Interviewer: The target is ribosome maturation factor RimM from Myxococcota.

Target sequence: MAPPAEGELVPVGVVSKPHGVKGEVRLHPFNADSPLWGKKQKKRLAEAFLAAPGEGPRPCVVTSARKGPKYVILTLEGVVGREAADALRGHELHIPREALPPLAEDEFYLLDLEGLALERDGERVGEVARVLEYPASVCLEVRFPDGVREIPILEPWVQGIDVEAGVIELGPWDDLPVRD

Starting minibinder: GTEIYEFDEDNEVRIDYEVDYENKTLTATVTIIKGGELDEDMLEELKIYLRVIRARIFKNRRVTFRRQ

Computed backbone of the complex, before any changes:
Amino acid sequence: MAPPAEGELVPVGVVSKPHGVKGEVRLHPFNADSPLWGKKQKKRLAEAFLAAPGEGPRPCVVTSARKGPKYVILTLEGVVGREAADALRGHELHIPREALPPLAEDEFYLLDLEGLALERDGERVGEVARVLEYPASVCLEVRFPDGVREIPILEPWVQGIDVEAGVIELGPWDDLPVRD
Amino acid sequence: GTEIYEFDEDNEVRIDYEVDYENKTLTATVTIIKGGELDEDMLEELKIYLRVIRARIFKNRRVTFRRQ
């Protein structure tokens, strides 16, 4: 897997409406329980961008972010008054991929799993095409030489994930049905 | 899936949604629980929140895998 491009931007939430009358906005995070919105994480928003619907991101300065129960309240430099805040409805907040918080060793961003090689006994046997998120499970859609299979991210089918090496260690897989 | 969305103290809806994971589509049925009919501002706010629900299903999600 190739590493993400330097400075590649990822969306982290969307502005729903003004908060109050002084220019603050309500942001709904795409991952509400991310450490990104915790205390002491301000530096991760130091390089931030806003994208209007259908447009590319443009730089912005986040001066404060405080998490509430349902949304994050942002203060943005140069956004003063309710009318200026209202103009930001629907804008997405973006940050560089490398600014996302690190995860625990047993936790992975789904976006990092796409494109990884699957290996069994040291031999490459397939590649992740996409990650499928069902209500009760998460599966890898994997291209094998004989077809596509859905592999649950659970033992015994997945036995290890090494994002830096670009490899997923696979257990027995050929008993799973090929999908058209 | 089901979510409750509060616009303010007086206005609240229930969102019942179905996800087609293959086609990456979300179909939502919105039921007013509290308050009257939704005005234009509330409809716009709701459309934005439906984008949030879709993004939470398909973007920037995390998975835990522990080897026993």

Every structure and outcome here is a computed prediction, unchecked by experiment.

For the first step, should the binder's F65→K go into affinity maturation?

Designer: Yes, it is predicted to boost binding. In this loop, phenylalanine lies against the target's I153, V158 and their neighbours. Lysine keeps much of that contact and the backbone hydrogen bond to target D106, and adds a salt bridge to target E155. A long chain with a charged tip plausibly suits a greasy patch with an acidic rim. K65 enters the baseline.

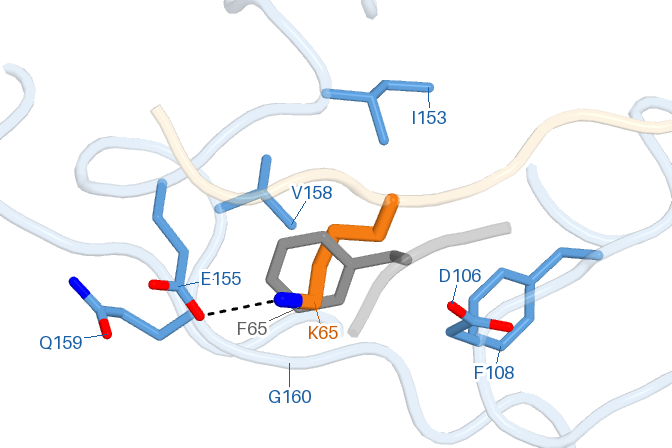
F65→K beside target D106, I153 and E155, with the old side chain gray, the new one orange and target residues blue. Only one of the repeated predictions is pictured each time, with dashes for its possible hydrogen bonds; only those that persist from model to model count as bonds in the text.

Interviewer: Is binding gained or reduced with Y5→N?

Designer: Reduced, in the prediction. The tyrosine, on the first strand, only grazes target H28, and asparagine makes no lasting contact. The binder's Y49 also loses H28, and its F7 loses a hydrogen bond to target K17, so the ring may steady this edge. We keep tyrosine.

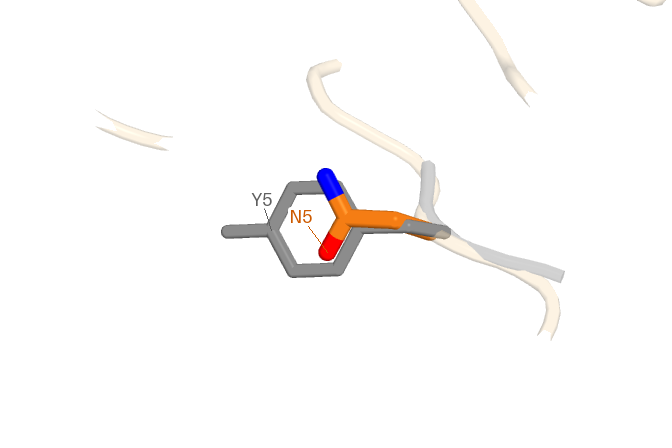
Y5→N, with the old binder laid onto the new pose and no target residue near enough to draw.

Interviewer: What happens to binding with R51→Q?

Designer: It is expected to deteriorate. From the helix, arginine forms a salt bridge with target E92 and a hydrogen bond to the target backbone at G90. Glutamine, shorter and uncharged, makes neither and just brushes the target's V14 and F30. Reach and charge both seem to matter, and arginine stays.

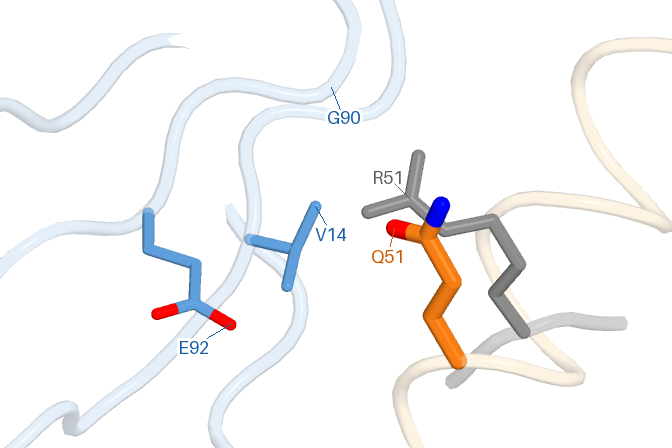
R51→Q with target V14, G90 and E92.

Interviewer: What consequence do R56→I and N60→D have together?

Designer: Predicted binding becomes weaker. Both are in the helix. Isoleucine keeps arginine's contact with target F30 and reaches target E133, but cannot hydrogen-bond to the target backbone at P29. Position 60 goes from skimming target N31 to placing a charge against the hydrophobic target L111. That could be costly, though this pair can't separate the swaps. Neither is kept.

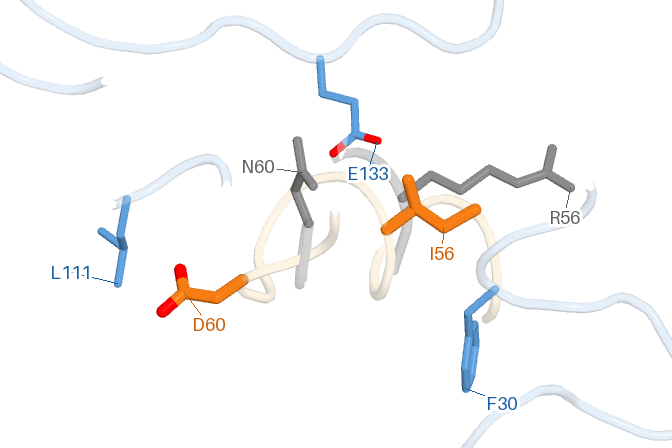
R56→I and N60→D with target F30, L111 and E133, the old binder laid onto the new pose.

Interviewer: Tell me whether F58→Q affects binding.

Designer: It seems to: modelled binding weakens. This helix phenylalanine hardly meets target E133, and glutamine has no stable contact, so the interface explains little. Perhaps the ring supports the binder's own fold. It stays.

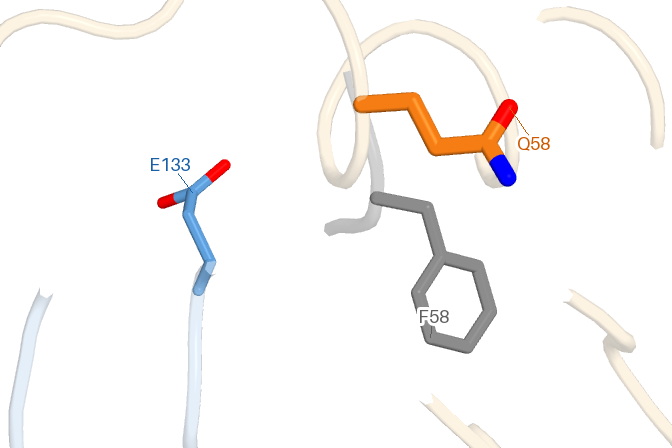
F58→Q with target E133.

Interviewer: Are Y21→M and V63→F likely to strengthen binding?

Designer: No, they are predicted to weaken it greatly. In its loop, position 21 trades the target's Y134 and P135 for R130 and L132. On the fourth strand, valine makes a backbone hydrogen bond with target F108 and nestles against target L110, V138 and I153. Phenylalanine touches F108 and L110 but loses that bond, and the binder's R62 loses target L103 and Y109. The ring may be too bulky for the strands to pair, but either swap could contribute. Both are dropped.

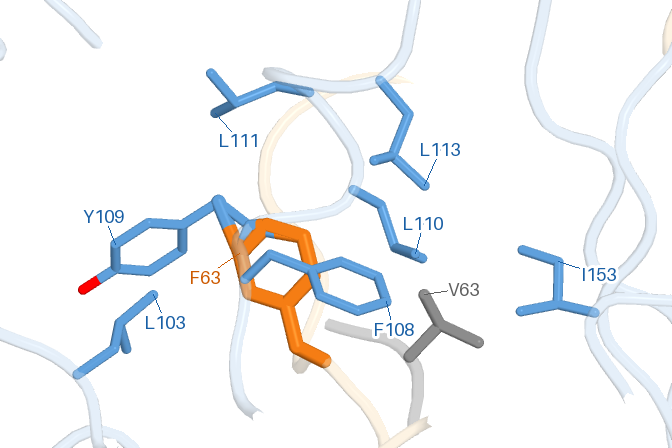
V63→F among target F108, Y109, L110 and I153.

Interviewer: Should I48→N go into affinity maturation?

Designer: No, it is predicted to undermine binding severely. This helix isoleucine rests on the target's V14, S16, R89 and G90. With asparagine, the binder has no reliable placement, so I can't describe new contacts. A polar amide presumably makes a poor substitute for that hydrophobic packing. The baseline stands.

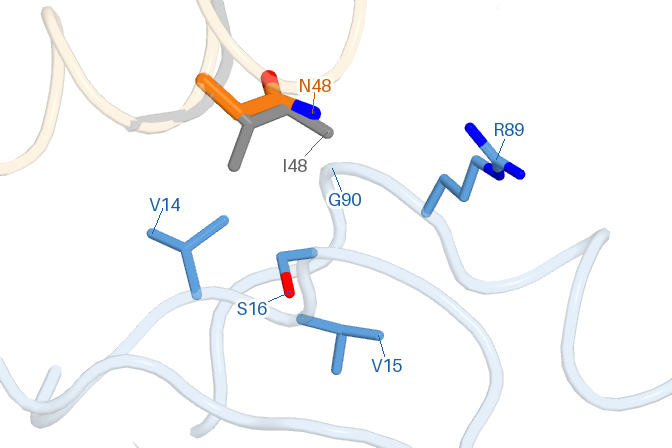
I48→N laid onto the earlier design's pose, with target V14, S16, R89 and G90.

Interviewer: Is binding gained or reduced with N60→Y?

Designer: Gained, by the prediction. Where asparagine only skims target N31, tyrosine lies against the target's F30 and L111. The binder's K59 also gains a backbone hydrogen bond with L111. A large ring seems to fill hydrophobic space that asparagine leaves open. Y60 joins the baseline.

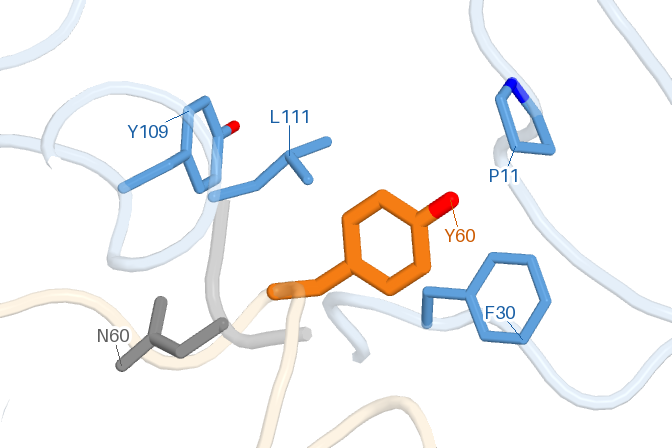
N60→Y with target P11, F30, Y109 and L111, the old binder laid onto the new pose.

Interviewer: What happens with E37→P?

Designer: Predicted binding stays about level. Neither residue makes sustained contact with the target, and the loop apparently tolerates proline's rigidity. The swap isn't taken up.

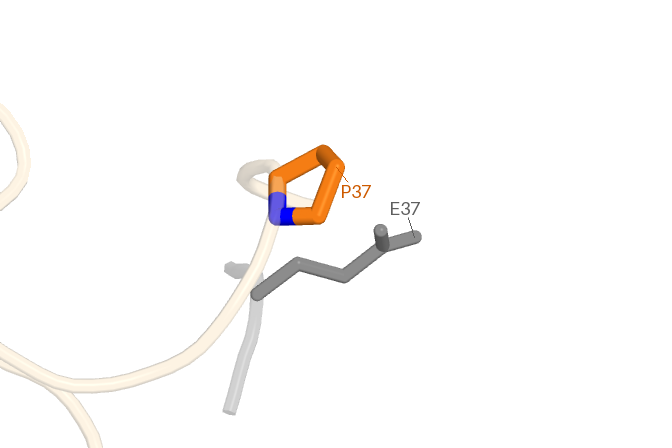
E37→P, with no target residue close enough to draw.

Interviewer: What consequence do V63→I and K65→P have?

Designer: Little; computed binding is about unchanged. Isoleucine preserves the backbone bond with target F108 and the contact with L110, exchanging target V138 for L113. Proline loses lysine's bond to target D106 and salt bridge to E155, but sits against the target's F108, V138 and I153. New packing may offset the lost polar contacts, so that salt bridge looks dispensable in this pair. We keep V63 and K65.

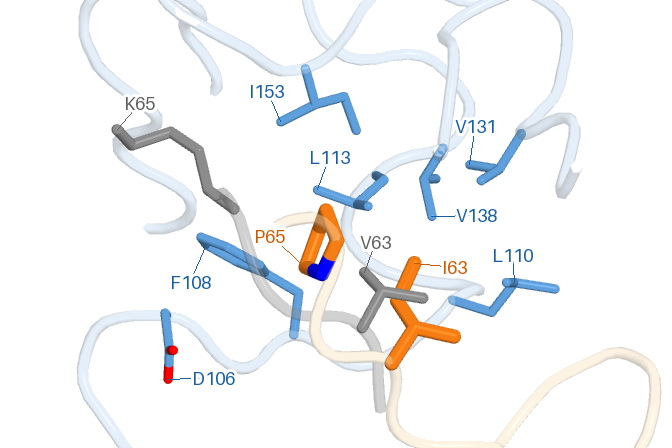
V63→I and K65→P with target D106, F108, L110, V138 and I153.

Interviewer: Tell me whether I48→L affects binding.

Designer: It seems to: predicted binding weakens. Of isoleucine's four target partners, leucine retains only G90, and the binder's R51 and V52 both lose target V14. Leucine is similarly greasy but branches farther from the backbone, so shape probably matters too. The baseline keeps isoleucine.

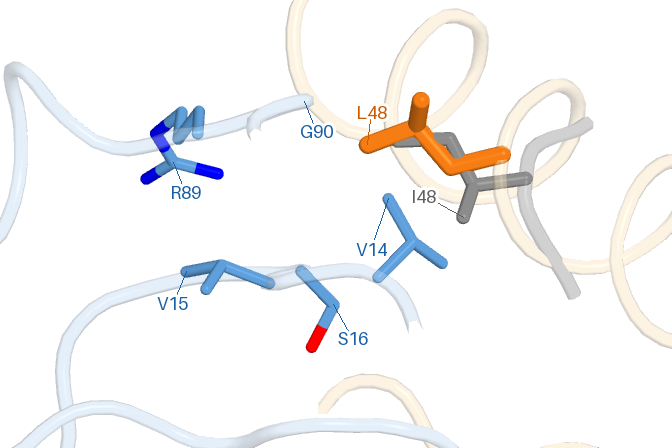
I48→L with target V14, S16, R89 and G90.

Interviewer: Is R56→A likely to strengthen binding?

Designer: No, it is expected to be neutral. Alanine gives up the hydrogen bond to target P29 but still touches target F30, while the binder's Y60 gains a backbone bond to target N31. Arginine's bond thus appears inessential, which casts more suspicion on D60 in the earlier pair, although isoleucine isn't alanine. R56 remains.

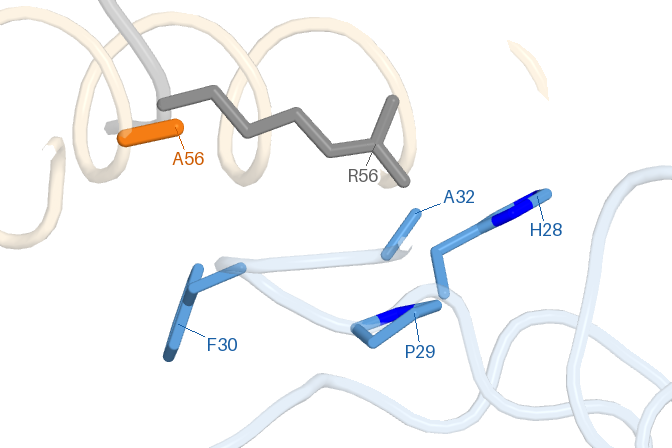
R56→A with target H28, P29, F30 and A32.

Interviewer: Should K24→R go into affinity maturation?

Designer: It's optional; modelled binding seems unaffected. From the third strand, either residue forms a salt bridge with target E114, so either positive charge appears to serve. The binder's K59 and Y60 lose contacts with target L111, without evident cost. Lysine stays.

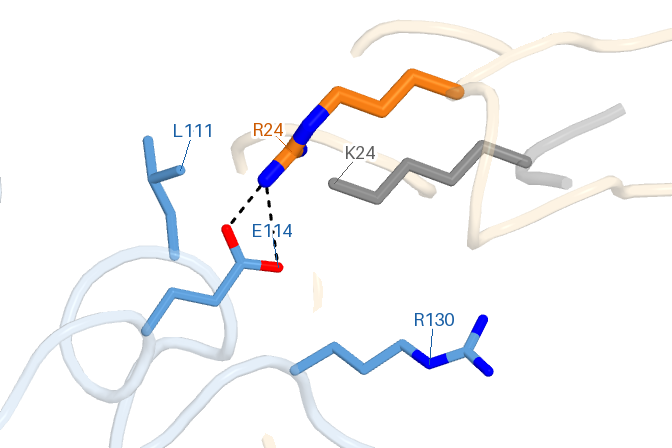
K24→R with target L111, E114 and R130.

Interviewer: Is binding gained or reduced with I48→L and K59→M together?

Designer: Gained, according to the prediction. Leucine touches the target's S16 and G90, again missing V14 and R89. At 59, in the helix, lysine offers just a backbone bond with target L111. Methionine keeps it, adds another with target L110, and settles against target P11 and L111. The binder's Y60 also gains the target's P11, N31 and Y109. Since leucine alone does worse on the same baseline, methionine probably earns the credit, its uncharged chain suiting that hydrophobic surface. Both swaps carry forward.

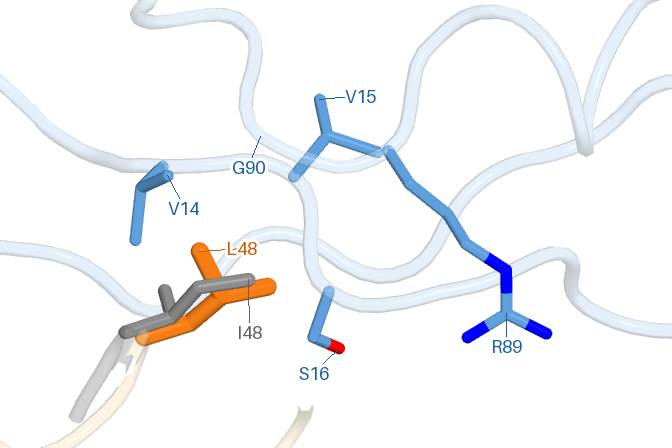
I48→L with target V14, V15, S16, R89 and G90.

Interviewer: What happens with R66→N?

Designer: Binding is expected to stay about level. In this loop, arginine bonds through its backbone to the target's I153 and E155. Asparagine keeps the I153 bond, still hydrogen-bonds to E155's backbone and touches target L154. The main chain seems to do most of the work. We keep arginine.

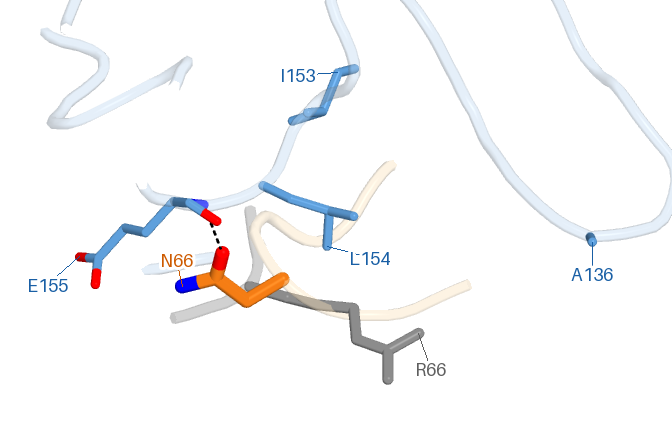
R66→N with target A136, I153, L154 and E155.

Interviewer: Which design comes out best overall?

Designer: The one carrying I48→L, K59→M, N60→Y and F65→K. It is predicted to bind far better than the start, with a confidently modelled interface.

Its sequence: GTEIYEFDEDNEVRIDYEVDYENKTLTATVTIIKGGELDEDMLEELKLYLRVIRARIFMYRRVTKRRQ

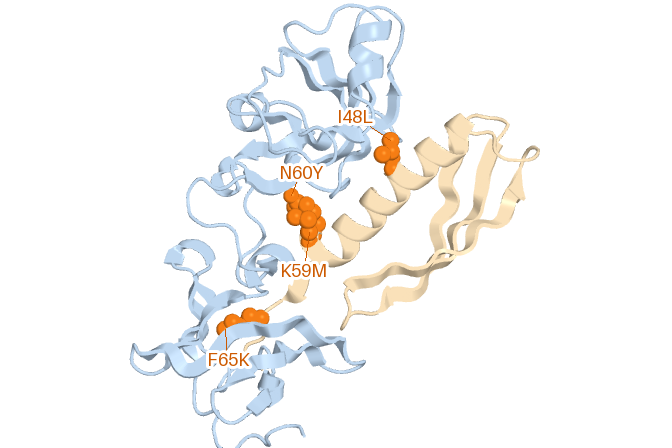
The final complex, target pale blue and binder pale orange, with side chains that differ from the start as orange spheres.

Interviewer: What does this target want from a binder?

Designer: The predictions favor a helix with hydrophobic side chains at 48 and 59, facing the target's S16–G90 surface and P11–L111 patch respectively, and tyrosine at 60 against target F30 and L111. On its own, isoleucine beats leucine at 48; it is untested alongside M59.

They also favor backbone pairing from binder 61, 63 and 65 to target L110, F108 and D106, with a compact branched residue at 63. Positive side chains suit the acidic surroundings: binder R51 meets target E92, K65 meets E155, and K24 meets E114. Binder positions 37, 56 and 66 tolerate the swaps tried.

The predictions argue against asparagine at 48, glutamine at 51, and replacing the rings at 5 and 58 with small polar groups. Aspartate at 60 and phenylalanine at 63 are suspect too, though each appears only in a pair.